# Side-chain changes in an antibody Fv against a SelT/SelW/SelH family protein

The target is a SelT/SelW/SelH family protein from Alphaproteobacteria.

Target sequence: MTKVDITFCRPCGYEKRAREAAAALKHALGLDAELHPGGGGIFEVRVNDGIVAKRTRGHFPDAAEIVEIVSQNLH

Starting Fv, numbered sequentially along its heavy (H:) and light (L:) chains: VH: QVQLVQSGAEVKKPGASVKVSCKASGYNPNVGPRHWVRQAPGQGLEWMGYIFMINGKTSYHQNFKDRVTMTRDTSISTAYMELSRLRSDDTAVYYCARPLLLGKASPFGAIWGQGTTVTVSS VL: DIVMSQSPSSLSASVGDRVTITCKSSQSIYYSDFKANLLAWYQQKPGKSPKLLIYWASRRASGVPDRFSGSGSGTDFTLTISSLQPEDFATYYCQQSYDGATFGQGTKLEIK

Predicted starting complex, target first:
């Protein structure tokens, strides 16, 4: 049972990106990601509680990148 | 290097069942959906459904949902399609297909198996 | 089901010709969450498995020659072969992946 979580800064406006990533994960991999609003500029994707992708100063992962990274971390 | 290898040709009588296998090798063999598509002689491609390899969730086209069962065994990276209550118009080549989620990979249909001919005759 | 209608059903052409094949969907296949039209084009030669040419309406799959291009959005899509080569004589299928999958009926491209 694969658990996927996306934690995102709602006041920063990252909810649209989080929903796009969740939709992409469902469409491409059949995974239902849980969305968790937060703050402080966070955008993190977890597979079984381990962070596999996150926003950094120089990079915001897009939906295609997130699907590819999550797919590499199943099992 | 990424490959789907299907089981061999089958000859069946009307009313029987057939189970076709599709083994993945190479990059991420258990990732994403394994699609099943058939092609009757001289006809176009007909999508039957898919199974997600990681969790076994299926989606069947309504024309097949009463007769098709898709399963998988992730320990050998293999998907199965079983079609029951066969009739002569089920004679076709049955293909499996999968995405390639690397670089410019598409959502599905990037990699196809070689096809399995199923002939249904009395 | 989303119906995919291809035109023409068959086509005769010569090496070097520019060829256009169209595909229409019965409803929009633009998926706003991906910002992409979920439309693919496949080539199939007799006795062979289909080969992916174009995905997301306009993106060329790896190893596909530049002469193949895809365009369109919403419901209307086009595959273009800019200068037909001998190896391009085949049957071409469009396919949506917006809701399940559906293939067009195919376009057979024959040597004139």
């Amino acid at each position: 049972m694969t658990k996927v979580d996306i934690t995102f800064c709602r006041p920063c406006g990252y909810e649209k990106r989080a929903r796009e990533a969740a939709a992409a994960l469902k469409h491409a991999l059949g995974l239902d990601a849980e969305l968790h609003p937060g703050g402080g500029g966070i955008f993190e994707v977890r597979v079984n509680d381990g962070i596999v992708a996150k926003r950094t100063r120089g990079h915001f992962p897009d939906a295609a990148e997130i699907v590819e990274i999550v797919s590499q971390n199943l099992h | 290097q990424v490959q789907l290898v299907q089981s061999g040709a089958e000859v069946k009588k009307p009313g029987a069942s057939v189970k076709v296998s599709c083994k993945a090798s190479g990059y991420n063999p258990n990732v994403g959906p394994r699609h099943w598509v058939r092609q009757a002689p001289g006809q176009g491609l007909e999508w039957m459904g898919y199974i997600f390899m990681i969790n076994g969730k299926t989606s069947y086209h309504q024309n097949f949902k009463d007769r098709v069962t898709m399963t998988r065994d992730t320990s050998i990276s293999t998907a199965y399609m079983e079609l029951s209550r066969l009739r002569s118009d089920d004679t076709a080549v049955y293909y499996c297909a999968r995405p390639l989620l690397l670089g410019k990979a598409s959502p599905f249909g990037a990699i196809w198996g070689q096809g399995t001919t199923v002939t249904v005759s009395s | 089901d989303i119906v995919m209608s291809q035109s023409p059903s068959s086509l005769s052409a010569s090496v070097g010709d520019r060829v256009t094949i169209t595909c229409k969907s019965s409803q929009s296949i633009y998926y706003s969450d991906f910002k992409a039209n979920l439309l693919a084009w496949y080539q199939q030669k007799p006795g062979k498995s289909p080969k992916l040419l174009i995905y997301w309406a306009s993106r060329r799959a790896s190893g596909v020659p530049d002469r193949f291009s895809g365009s369109g959005s919403g419901t209307d899509f086009t595959l273009t072969i800019s200068s037909l080569q001998p190896e391009d004589f085949a049957t071409y299928y469009c396919q949506q992946s917006y809701d399940g999958a559906t293939f067009g009926q195919g376009t057979k491209l024959e040597i004139k």

Every structure and every effect on binding described here is a computational prediction, not a measurement.

## H: Y to T at position 27

In CDR-H1, H:Y27 forms a hydrogen bond with target Q72. With threonine in its place, the variant is expected to be a much weaker binder than the starting design, which remains the incumbent. It cannot be placed reliably on the target. Threonine keeps a hydroxyl, but probably holds it too close to the backbone to reach the same partner.

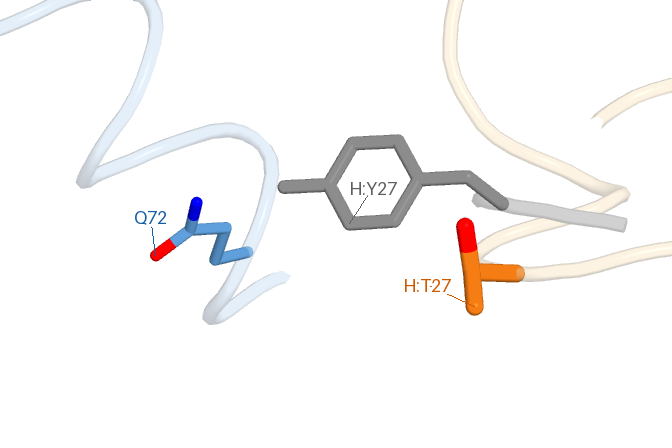
Y to T at H:27, overlaid on the earlier pose, with the old side chain gray, the new one orange and target Q72 blue. Throughout, dashed lines are the polar contacts of just the one model drawn; the description keeps to bonds found in a majority of the models.

## H: V to I at position 31

H:V31, also in CDR-H1, rests against target S71, and isoleucine lengthens it by one carbon. This is predicted to diminish binding sharply, leaving the arrangement of the complex uncertain. The site may be too snug for even a conservative enlargement.

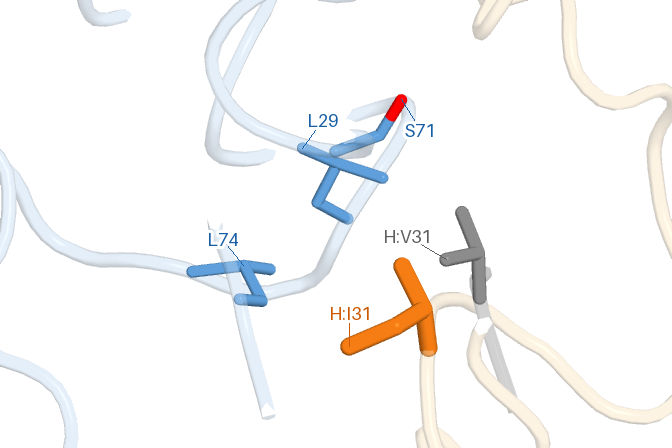
V to I at H:31, with target L29, S71 and L74.

## H: I to P at position 54

Proline replaces H:I54, a CDR-H2 residue that only grazes target T2, L29 and L31. The change is predicted to destabilize the complex severely, and no dependable binding geometry emerges. Since the original contacts are so light, the likelier cause is that proline's constrained backbone distorts the loop.

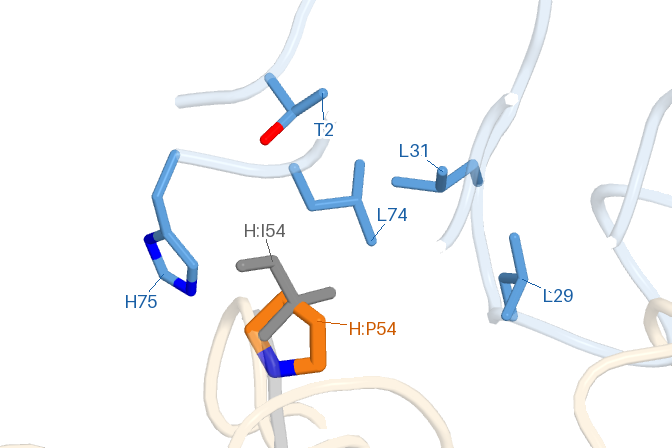
I to P at H:54, overlaid on the earlier pose near target T2, L29 and L31.

## H: Y to M at position 27

This variant puts methionine in place of H:Y27, the hydrogen-bond partner of target Q72. A far weaker binder is expected, with no trustworthy placement. Methionine has length and threonine has a hydroxyl, so the two results suggest that the site prefers tyrosine's combination of ring, reach and polar tip.

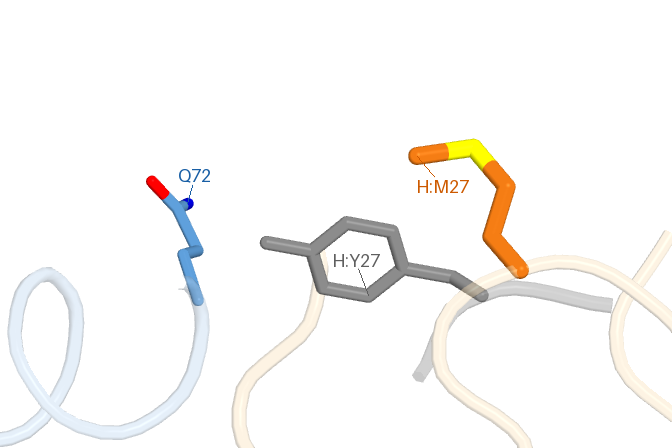
Y to M at H:27, overlaid on the earlier pose beside target Q72.

## L: F to G at position 34

In CDR-L1, L:F34 lies against target A24. Removing its side chain with glycine is predicted to diminish binding greatly, and the Fv's position becomes unclear. The change probably uncovers a nonpolar patch on the target helix while also loosening the loop.

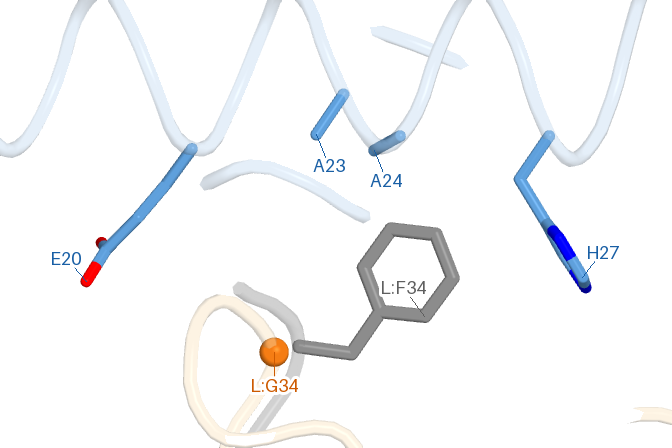
F to G at L:34, overlaid on the earlier pose with target E20, A23, A24 and H27.

## L: S to H at position 97

Histidine replaces L:S97 of CDR-L3, whose backbone hydrogen-bonds to target H27. The variant is expected to be a much weaker binder, and its contacts cannot be assigned with confidence. A backbone bond still depends on the side chain fitting, and a bulky ring may push the partners apart.

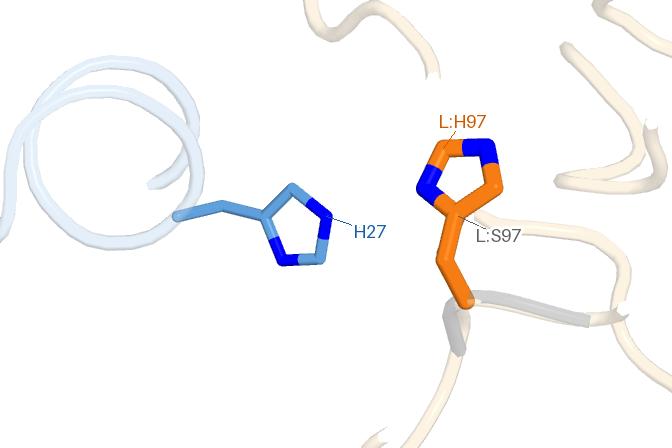
S to H at L:97, overlaid on the earlier pose next to target H27.

## L: K to G at position 35

L:K35 in CDR-L1 forms a salt bridge with target E20. Glycine here is predicted to destabilize the complex strongly. No reliable structure results, but losing the charge pair and adding backbone flexibility are both plausible costs.

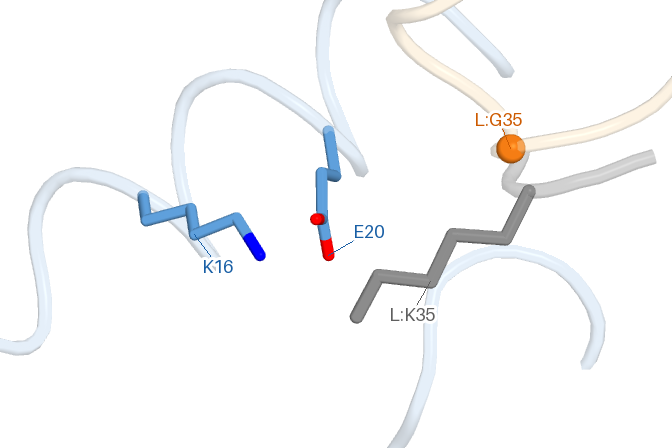
K to G at L:35, with target K16 and E20.

## H: G to L at position 32 and L: L to N at position 38

H:G32 in CDR-H1, which brushes target A28 and L29, becomes leucine. L:L38 in CDR-L1, which skims target H27, becomes asparagine. Together they are predicted to diminish binding steeply, with no settled orientation on the target. Crowding at the glycine site or lost nonpolar support in the light chain could be responsible.

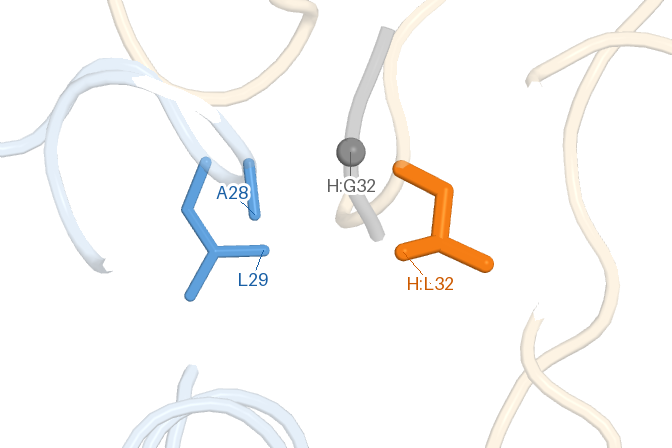
G to L at H:32, with target A28 and L29.

## H: F to N at position 52

The ring of H:F52 in CDR-H2 covers target L29 and G30, where a helix gives way to a loop. With asparagine there, the Fv is expected to be a far weaker binder. Its docking is uncertain, probably because a small polar amide cannot replace a broad hydrophobic face.

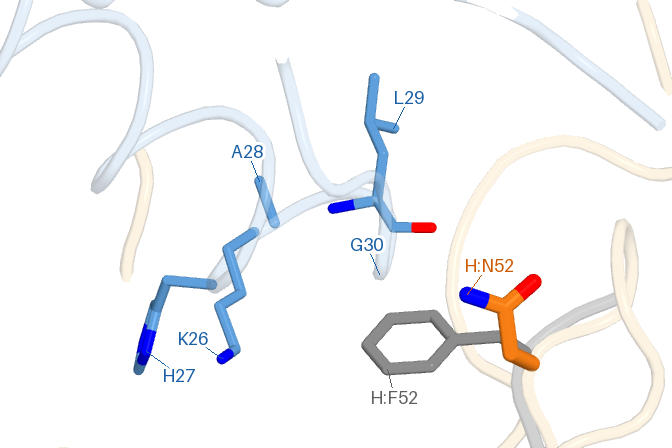
F to N at H:52, overlaid on the earlier pose along target K26 through G30.

## H: N to Y at position 55 and L: L to P at position 38

Tyrosine replaces H:N55 of CDR-H2, which hydrogen-bonds to the backbone of target G30, and proline replaces L:L38, in slight contact with target H27. The pair is predicted to destabilize the complex greatly, leaving the interface unresolved. Tyrosine may be too large to keep the bond, or proline may deform CDR-L1; the effects cannot be separated.

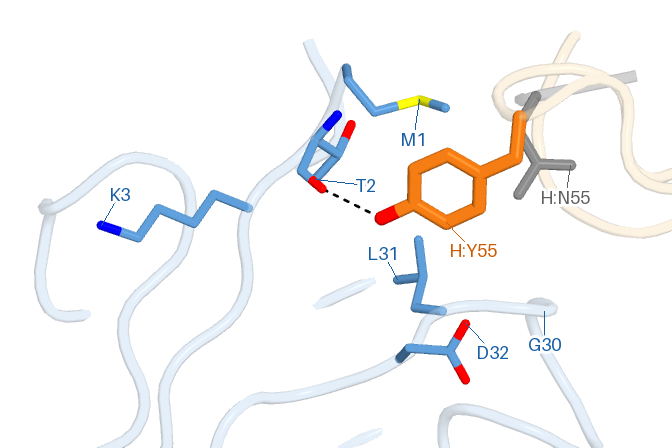
N to Y at H:55, with target T2, G30, L31 and D32.

## H: L to F at position 101

H:L101 in CDR-H3 sits against target S71. Changing it to phenylalanine is predicted to boost binding. The ring keeps that contact and also reaches target A28, L29 and V67, so it likely fills a nonpolar space between two helical stretches more fully than leucine does. This variant becomes the incumbent, and H:F101 is carried forward.

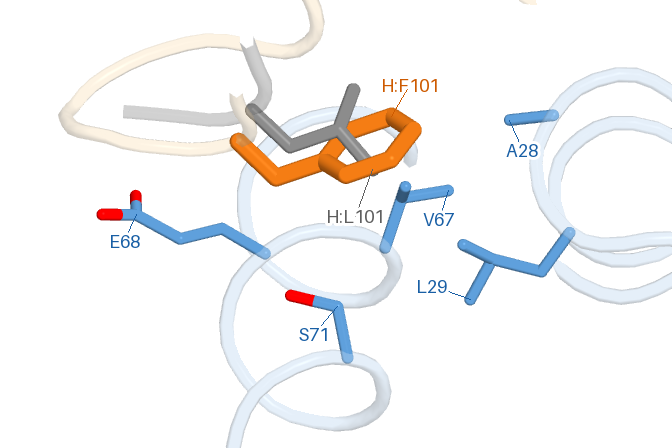
L to F at H:101, with target A28, L29, V67, E68 and S71.

## H: A to G at position 105 and L: Y to F at position 31

H:A105 in CDR-H3, lightly touching target A64 and V67, loses its methyl group. L:Y31 in CDR-L1, which leans on target H27, loses its hydroxyl. The result is expected to be a much weaker binder than the incumbent, and it has no convincing fit. A floppier CDR-H3 or the missing polar group might explain this, but neither is tested alone.

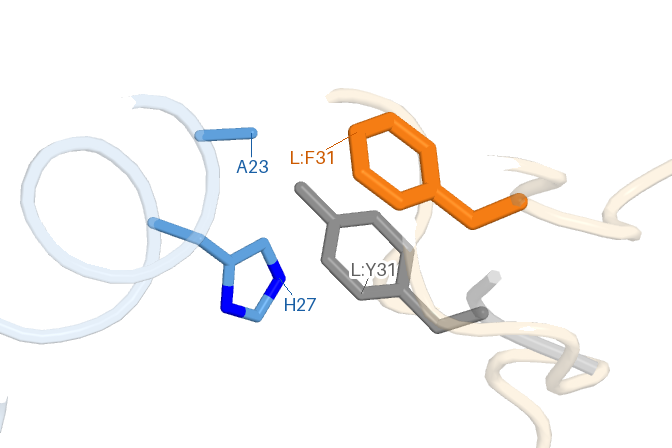
Y to F at L:31, with target A23 and H27.

## H: L to K at position 102 and L: D to P at position 33

Lysine replaces H:L102 of CDR-H3, which grazes target E68. Proline replaces L:D33 of CDR-L1, which presses against target E20 and A23. These changes are predicted to stabilize the complex substantially, and both join H:F101 in the new incumbent.

H:K102 still only grazes target E68, L:P33 keeps contact with target E20, and nearby L:Y31 gains a hydrogen bond to the backbone of target A23. Proline may brace the loop while removing a negative charge beside a glutamate. Lysine may add longer-range attraction, although it forms no salt bridge. The credit belongs to the pair.

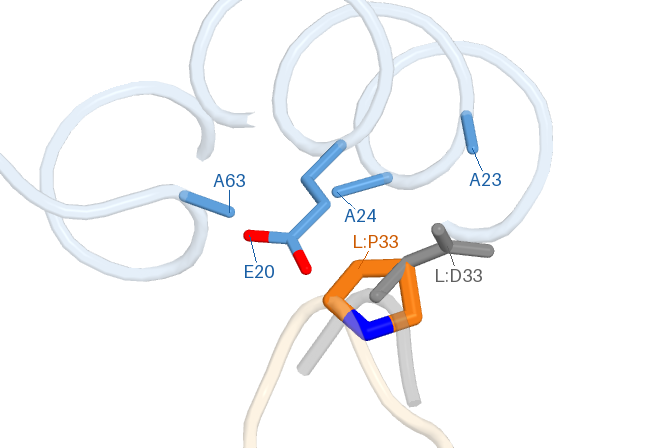
D to P at L:33, with target E20, A23, A24 and A63.

## L: P to R at position 33 and F to I at position 34

L:P33, against target E20, becomes arginine. L:F34, which in the incumbent contacts target A24, A63, A64 and V67, becomes isoleucine. This combination is predicted to diminish binding heavily, and no clear binding mode remains. Arginine could in principle pair with the glutamate, but losing proline's rigidity, the aromatic ring or both may outweigh any attraction.

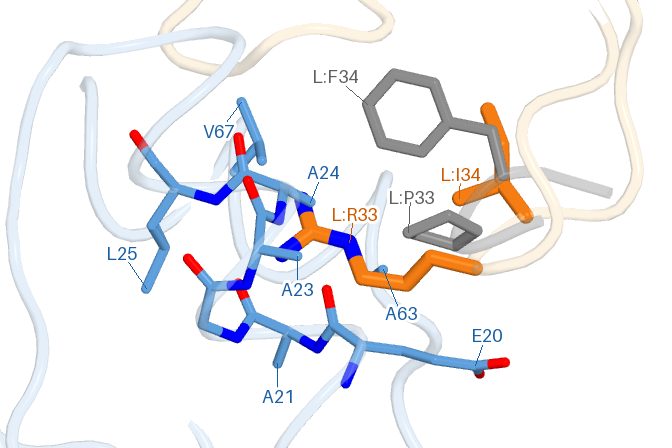
P to R at L:33 and F to I at L:34, overlaid on the earlier pose near target E20, A24, A63 and V67.

## H: K to Q at position 57 and L: S to Y at position 32

Glutamine replaces H:K57 of CDR-H2, which forms a salt bridge with target D32 but lies near the like charge of target K26. Tyrosine replaces L:S32 of CDR-L1, in marginal contact with target E20. Binding is predicted to be essentially unchanged, so the incumbent stays.

H:Q57 hydrogen-bonds to target K26, while L:Y32 remains at the fringe of target E20. The new bond and the relief of repulsion may offset the lost salt bridge.

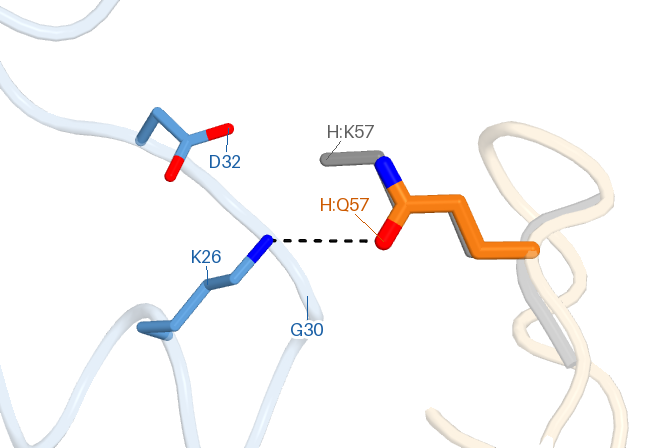
K to Q at H:57, with target K26, G30 and D32.

## H: G to S at position 32 and L: Y to N at position 31

H:G32, just touching target A28 and L29, becomes serine. L:Y31, which rests on target H27 and bonds to the backbone of target A23, becomes asparagine. The variant is expected to be a weaker binder and is not kept.

H:S32 makes no consistent target contact, and L:N31 merely brushes target H27. H:F52 loses its contact with target A28, although H:I54 now settles against target L31 and L74. Asparagine is probably too short for tyrosine's two roles, and serine may nudge the neighbouring loops.

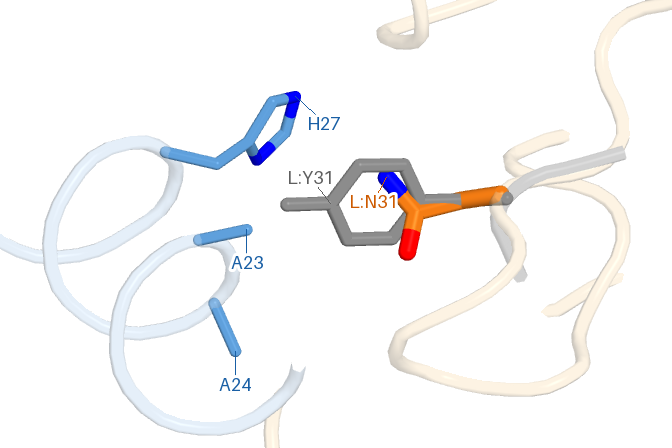
Y to N at L:31, with target A23, A24 and H27.

## The resulting design

The best design carries L to F at H:101, L to K at H:102 and D to P at L:33. It is expected to be a much stronger binder than the starting Fv, and its interface is modelled with confidence.

Final sequence: VH: QVQLVQSGAEVKKPGASVKVSCKASGYNPNVGPRHWVRQAPGQGLEWMGYIFMINGKTSYHQNFKDRVTMTRDTSISTAYMELSRLRSDDTAVYYCARPLFKGKASPFGAIWGQGTTVTVSS VL: DIVMSQSPSSLSASVGDRVTITCKSSQSIYYSPFKANLLAWYQQKPGKSPKLLIYWASRRASGVPDRFSGSGSGTDFTLTISSLQPEDFATYYCQQSYDGATFGQGTKLEIK

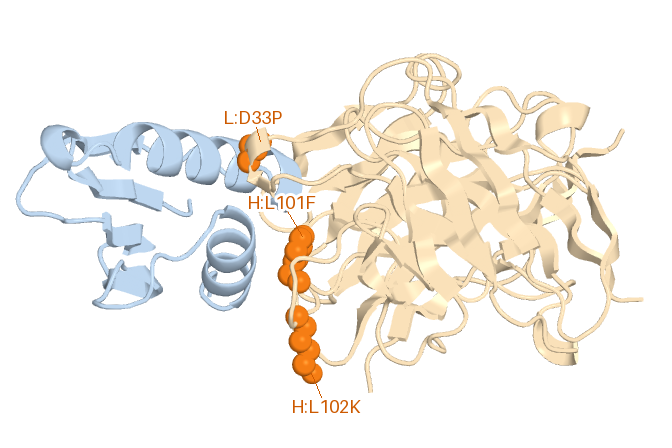
The whole final complex, with the target pale blue, the binder pale orange and side chains that differ from the start as orange spheres.

## What this target wants from a binder

The predictions favor aromatic rings over the target's nonpolar surface: H:F101 across target A28, L29 and V67, H:F52 over target A28 to G30, and L:F34 on target A24, A63, A64 and V67.

Around them, they favor polar groups with the proper reach: H:Y27 for target Q72, a positive L:K35 for target E20 and, on evidence from paired changes only, H:N55 and L:Y31 for the target backbone. H:K102 and L:P33 are favored together, making the binder less negative near target E68 and E20. The backbones of H:G103 and L:S97 add hydrogen bonds to target E68 and H27, respectively. H:57 and L:32 show some latitude, jointly accepting glutamine and tyrosine.

The predictions argue against removing the interface rings, adding bulk at H:V31, L:S97 and possibly H:G32, or putting glycine at L:34 or L:35. Proline depends on its setting: it is part of a favored pair at L:33, but is strongly disfavored at H:54.